# Molecular recognition of a DUF424 protein by an antibody Fv

A surface that mixes charged and nonpolar side chains asks two things of a binder: to cover the greasy patches, and to compensate any polar group it takes out of water. The target here, a DUF424 domain-containing protein from the TACK group, has such a surface, with opposite charges close together. All structures are computed, and each outcome is a forecast of how binding changes, with no measurement behind it.

Target sequence: MNSWIRGKDLLVAVCDADILGKTFREGRLKIEVKESFYGGKLVSLEEALAALKEASIGNIVGKEIVKSAIEEGIIHKDAVIWIGGQPHAQFIKMFYW

Starting antibody: VH: EVQLVESGGGLVQPGGSLRLSCAASGFIFSIFYMSWVRQAPGKGLEWVSLIDDDGETDYADSVKGRFIISRDNSKNTLYLQMNSLRAEDTAVYYCARGPVIYIFDVWGQGTTVTVSS VL: DIQLTQSPSFLSASVGDRVTITCRASQGIIQSLAWYQQKPGKAPKLLIYGISLLLSGVPSRFSGSGSGTEFKLTISSLQPEDFATYYCQQIYPDEPTTFGQGTRLEIK

The predicted pose of the binder on its target:
């Protein structure tokens, strides 16, 4: 799990531990599960979900974290894109007005 | 405050070249996918090119071989080198940010490119 | 390429009306769809991603729906600030991302 703060934005990136460093492709779409983006700190599932609840931008890859994030209401199943057998989801919180 | 500010547009003759810049601020530029999206006068949106966080690029077929997207993470700047310009390249060119996938959550104000004799 | 066809291309409506804009894909089951709002002289703004998911701050009168090749943007009660051009955008693994041709929504 990694996080970044700049101004008001908190970006949290999480992946399942077993896919860190791997690349998944389908057509023109690619998920590269880079350690620099998704790595950083090994955390429990509970810790990852807590961090994602605080995030303004969330980016998650992997069957376990995506399933749990849906169950916790952090992401909607419609936000999930499957690339090379791995689910990827993101959420974005911002005000238009 | 997240901002994207495009520059470098102008009037150019067919066959000419132009280099667009997009200055980014208020976020960690190096970890985002960046795109150019254009809009011809009175027309809809057209995706032009993407560069990912490690410099891999993709292009729309209409510009492949003529346009070169690049980024300088030390300057928080995205570039589009446009070569062999044609009348159909006349458009407002937008810089757009994507967290990982082709979802453009932040856009610049655009810069206008006119290709005319 | 996957072509997105929006209907109608132009719509005249009154404040308070319910309006629906349709986006139809030329092929396949697309993985994801987004909707953008653009006012004259301004850059587009993201409204909806993941077919149905509103960005925080987007008014609840906006909703997205659809599956397969047909998707809809609905405004349940049109407000003066909603007069704009609306674009759908598709994400599909084997094709470049593309936008619909746009739907211009004007006050009647």

Heavy- and light-chain residues carry the prefixes H: and L:, and target residues have none. Numbering runs sequentially along each chain. At the outset, CDR-H1 covers Trp4, Leu11 and Phe37, while an acidic CDR-H2 faces Arg28, Lys30 and Lys34, with Glu32 among them. CDR-H3 and the light chain share Leu29 and Ile92. Each trial is compared with the template, the best design so far.

Trial 1. Together, H:Ile31→Leu, H:Asp54→Tyr and L:Ser56→Trp are predicted to diminish binding. The variant cannot be placed reliably, so only the old contacts offer clues. H:Ile31 rests on Phe37, H:Asp54 forms a salt bridge with Lys34, and L:Ser56 lies against Lys93 and Met94. Tyrosine cannot preserve the ion pair and tryptophan needs much more room, but neither can be singled out.

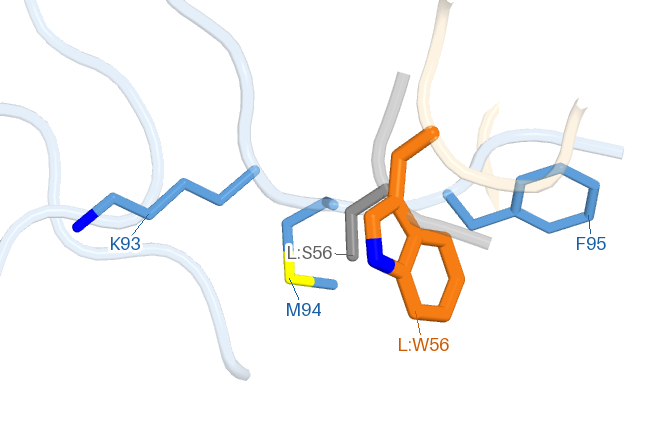
L:Ser56→Trp near Lys93, Met94 and Phe95, with the old side chain gray, the new one orange and target residues blue. Only one of the repeated predictions is pictured each time, with dashes for its possible hydrogen bonds; some don't hold up in repeat predictions, and the text doesn't count them.

Trial 2. H:Phe27→Tyr, L:Ser52→Lys and L:Pro93→Thr leave predicted binding about level, and the template stands. H:Tyr27 gains a backbone hydrogen bond to Arg6, and L:Lys52 turns a hydrogen bond with Asp78 into a salt bridge. In CDR-L3, however, threonine gives up proline's packing on Glu26 and its backbone bond with Arg28, and only grazes Leu29. CDR-H2 also loses two salt bridges, so gains and losses may cancel.

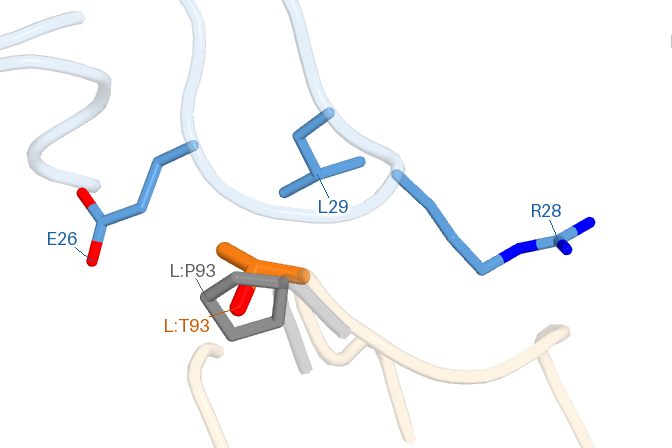
L:Pro93→Thr beside Glu26, Arg28 and Leu29.

Trial 3. The pair H:Val100→His and L:Leu53→Val is predicted to boost binding, and both mutations enter the template. In CDR-H3, valine lies against His88, whereas histidine reaches Phe37, a plausible partner for its flat ring. The shorter L:Val53 keeps His76 but releases Ala79. Elsewhere, H:Val2 meets Tyr96 and H:Phe32 meets Ile57, so the benefit may be spread widely.

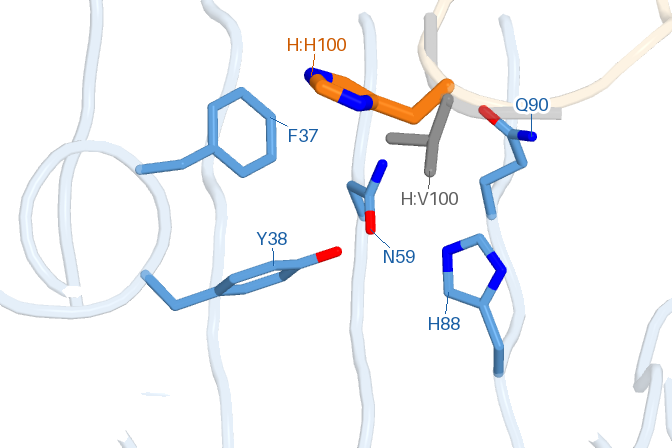
H:Val100→His among Phe37, Tyr38, Asn59, His88 and Gln90.

Trial 4. With H:Asp53→Glu, H:Asp58→Asn and H:Pro99→Arg, binding is predicted to diminish sharply. No dependable structure emerges. In the template, the aspartates pair with Lys34 and Arg28, and H:Pro99 lies on Ile92 while making a backbone hydrogen bond to Gln90. Lengthening one acid, neutralizing the other or setting a charge against Ile92 could each be costly.

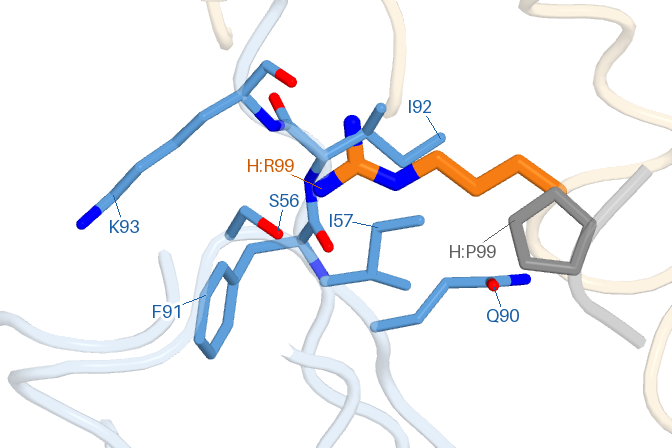
H:Pro99→Arg, laid onto the template's pose, near Ile57, Gln90 and Ile92.

Trial 5. Alone, H:Phe32→Leu makes little predicted difference and is not retained. The CDR-H1 ring covers Leu11 and Ile57, while leucine only brushes Leu11. New contacts at His88, Ile81 and Trp97 may compensate, which suggests that the ring is not essential.

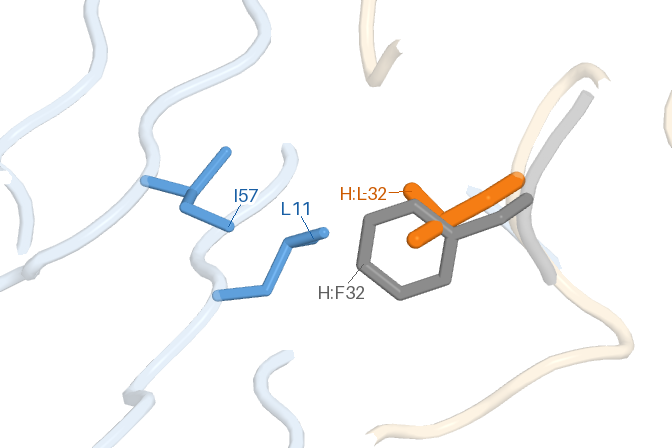
H:Phe32→Leu opposite Leu11 and Ile57.

Trial 6. H:Ile28→Leu with L:Gly50→Arg is predicted to diminish binding greatly. The binding geometry becomes uncertain. H:Ile28 originally rests on Trp4, and L:Gly50 in CDR-L2 skims Asp78 and Ala79. Arginine might seem a good match for Asp78, but a site occupied by glycine may have no room for it. The leucine could also contribute.

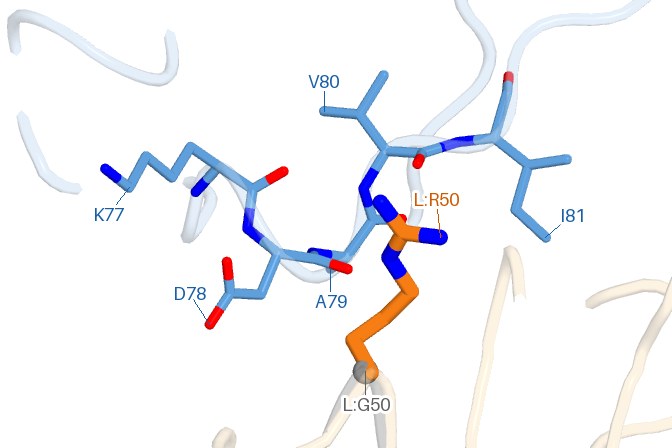
L:Gly50→Arg, laid onto the template's pose, near Asp78, Ala79 and Ile81.

Trial 7. Introducing H:Ile31→Glu and H:Asp58→Pro is predicted to diminish binding. Again, the complex cannot be modelled with confidence. H:Ile31 sits among Trp4, Leu11 and Phe37, where a carboxylate would probably shed water without finding a partner. Proline removes the charge that pairs with Arg28 and may also distort CDR-H2.

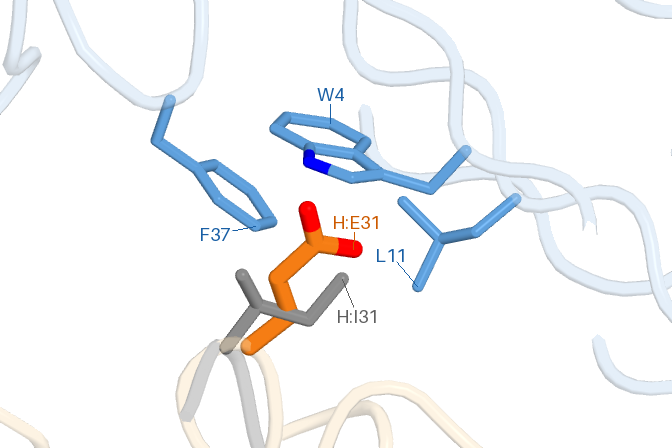
H:Ile31→Glu, laid onto the template's pose, with Trp4, Leu11 and Phe37.

Trial 8. H:Asp52→Trp, H:Pro99→Ile and L:Gln31→Lys are together predicted to boost binding, and all are carried forward. In CDR-L1, lysine keeps glutamine's hydrogen bond to the Trp82 backbone, adds a salt bridge with Glu26 and lays its carbon chain against Leu29 and Ile81. It thus serves polar and nonpolar neighbors at once, though its share of the gain is unknown. H:Trp52 packs against Lys30, which the aspartate hardly reaches in the template, and H:Asp54 switches from Lys34 to Lys30. H:Ile99 keeps Ile92 but loses the bond to Gln90.

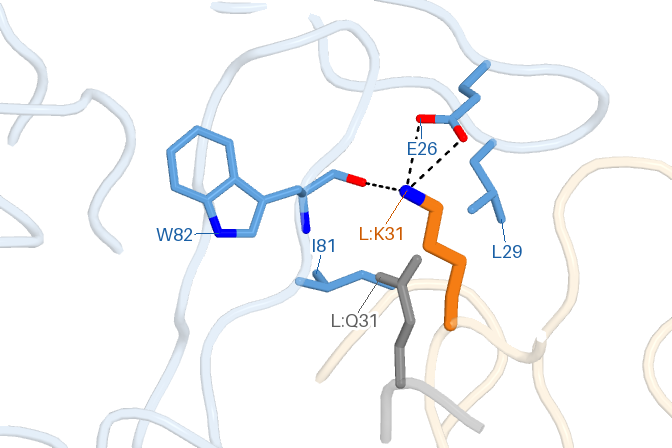
L:Gln31→Lys with Glu26, Leu29, Ile81 and Trp82.

Trial 9. Predicted binding hardly moves with H:Arg97→Ile, H:Ile99→Leu and L:Ile91→Leu, so none is kept. H:97 trades a glancing contact with Ile92 for one with Arg6, and L:91 covers Leu29 with either isomer. H:Leu99 slips off Ile92, and H:His100 loses a hydrogen bond to the Gln90 backbone, without evident net cost.

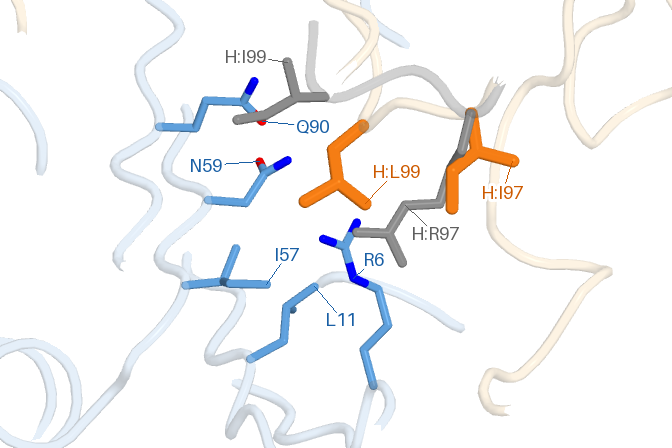
H:Ile99→Leu and H:Arg97→Ile, with the old binder laid onto the new pose, near Arg6, Leu11, Ile57 and Gln90.

Trial 10. By itself, H:Ile31→Leu is predicted to leave binding essentially unchanged, and the template stays. The side chain keeps Phe37 and exchanges Leu11 for Trp4. This patch apparently accepts either shape, which points suspicion for trial 1 toward the other two mutations.

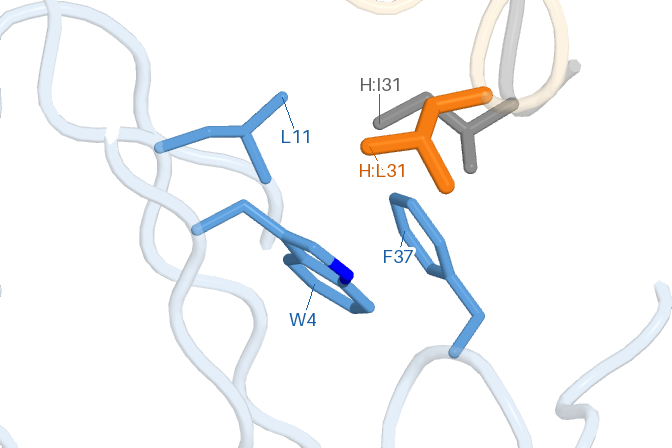
H:Ile31→Leu among Trp4, Leu11 and Phe37.

Trial 11. The combination of H:Ile31→Leu, H:Ile99→Leu and L:Ile29→Asn is predicted to boost binding and becomes the template. H:Leu31 again lies on Trp4 and Phe37. This time H:Leu99 covers both Gln90 and Ile92, and H:His100 gains Ile81 and Ala89. L:29 makes no lasting target contact before or after, so any effect it has is probably indirect. Both leucines have appeared in neutral trials, but that does not establish asparagine as the cause.

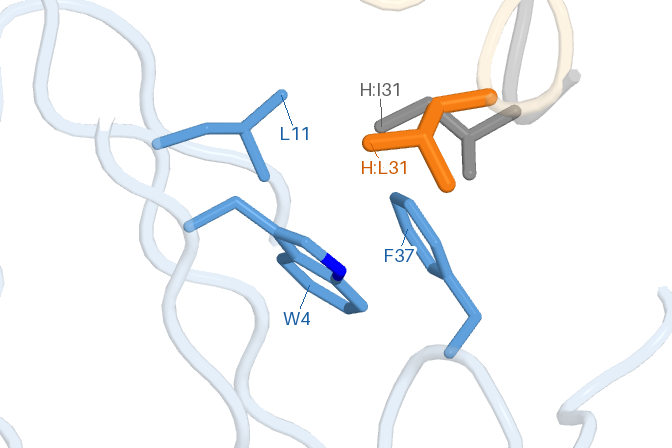
H:Ile31→Leu in this combination, with Trp4, Leu11 and Phe37.

Trial 12. L:Gly50→Asp, L:Val53→Tyr and L:Pro96→Met bring a large predicted fall in binding. L:Asp50 presses against Ala79, placing an acid near Asp78. L:Tyr53 keeps valine's contacts with His76 and Ala79 but loses Asp78. L:Met96 lies on Arg28 as proline does, although H:Tyr102 loses its hydrogen bond to the Arg28 backbone. With trial 6, this suggests that L:50 has little room for a side chain of either charge, though neither trial isolates it.

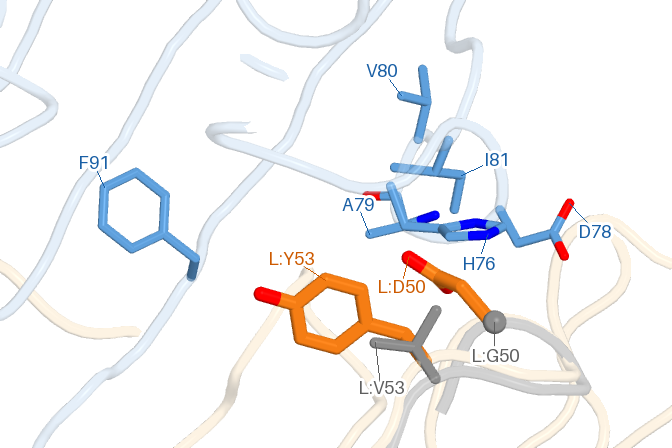
L:Val53→Tyr and L:Gly50→Asp near His76, Asp78, Ala79 and Phe91.

Trial 13. Reversing an earlier mutation with H:Trp52→Asp, alongside H:Gly98→Ala, is predicted to boost binding, and both are adopted. A salt bridge to Lys30 replaces tryptophan's packing, and H:Asp54 returns to Lys34. Serving both lysines may outweigh the nearness of Glu32 to H:Asp52 and H:Glu56. H:Ala98 loses glycine's faint contact with Gln90 but might stiffen CDR-H3. Tryptophan's presence in the successful trial 8 is therefore no proof of its merit.

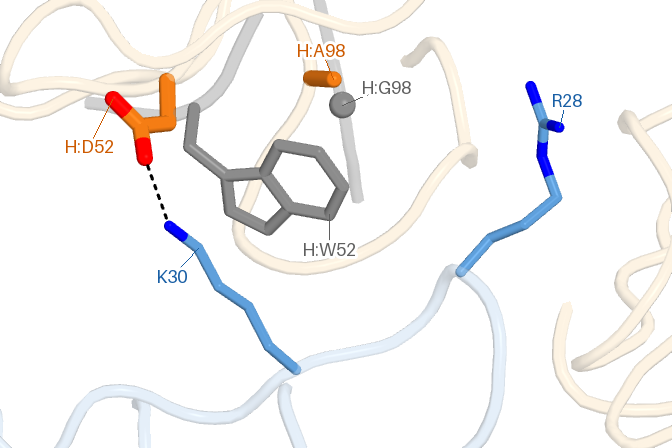
H:Trp52→Asp and H:Gly98→Ala, with Arg28 and Lys30.

Trial 14. H:Leu31→Phe, H:Tyr102→Asp and L:Val53→Phe are jointly predicted to diminish binding. H:Phe31 preserves the contacts with Trp4 and Phe37, while L:Phe53 leaves His76, keeps Ala79 and reaches Ile75 and Phe91. The clearest loss is in CDR-H3, where tyrosine covers Leu29 and aspartate finds no stable partner. Uncovering that leucine may cost more than the new rings return.

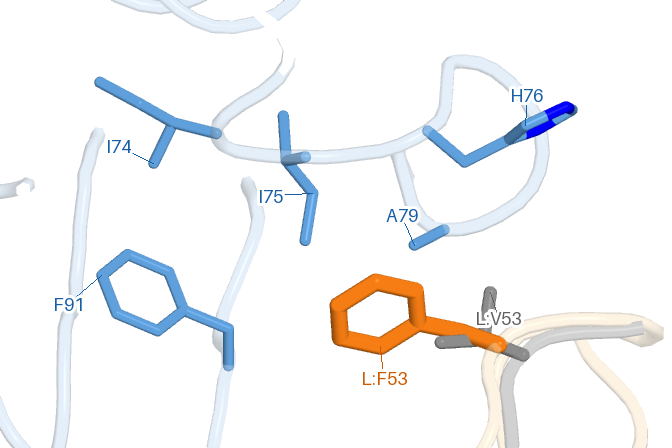
L:Val53→Phe among Ile75, His76, Ala79 and Phe91.

Trial 15. The single mutation H:Ile101→Gly is predicted to boost binding and is kept. Neither residue touches the target consistently, so contacts do not explain the result. Glycine may relieve strain in CDR-H3, between the contacting residues H:His100 and H:Tyr102.

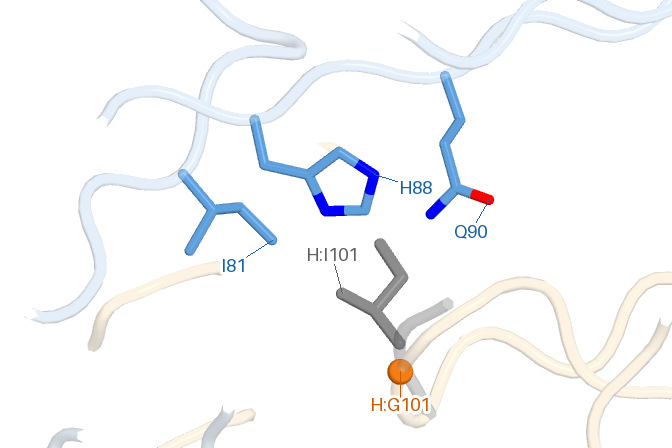
H:Ile101→Gly near Ile81, His88 and Gln90.

The design from trial 15 is the best overall. Its interface is modelled with confidence, and it is predicted to bind far better than the starting antibody.

Final antibody: VH: EVQLVESGGGLVQPGGSLRLSCAASGFIFSLFYMSWVRQAPGKGLEWVSLIDDDGETDYADSVKGRFIISRDNSKNTLYLQMNSLRAEDTAVYYCARALHGYIFDVWGQGTTVTVSS VL: DIQLTQSPSFLSASVGDRVTITCRASQGNIKSLAWYQQKPGKAPKLLIYGISVLLSGVPSRFSGSGSGTEFKLTISSLQPEDFATYYCQQIYPDEPTTFGQGTRLEIK

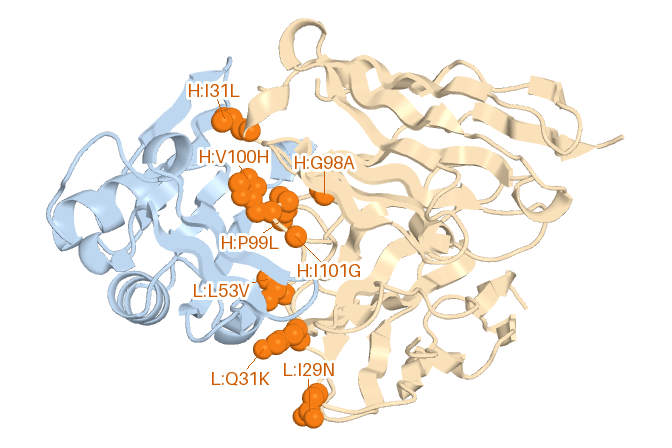
The final complex, with the target pale blue, the binder pale orange and side chains that differ from the start as orange spheres.

The predictions favor a binder that answers each patch in kind. The basic patch calls for acids in CDR-H2: H:Asp52 and H:Glu56 for Lys30, H:Asp53 and H:Asp54 for Lys34, and H:Asp58 for Arg28. Nonpolar residues at H:28 and H:31 suit Trp4 and Phe37, while H:32 tolerates phenylalanine or leucine. In CDR-H3, the favored pattern is an aliphatic H:99 against Ile92, histidine at H:100 against Phe37, glycine at H:101 and tyrosine at H:102 over Leu29. The light chain supplies L:Lys31 for Glu26, L:Pro93 for Arg28 and Leu29, and compact residues at L:50 and L:53 beside Asp78 and Ala79.

The predictions argue against removing the charge at H:54 or H:58, putting charge at H:31, H:99 or H:102, and adding bulk at L:50, L:53 or L:56. These cautions come from grouped mutations, so each is provisional. Only H:Gly101 yields a predicted gain on its own, which makes the shape of CDR-H3 worth considering alongside its contacts.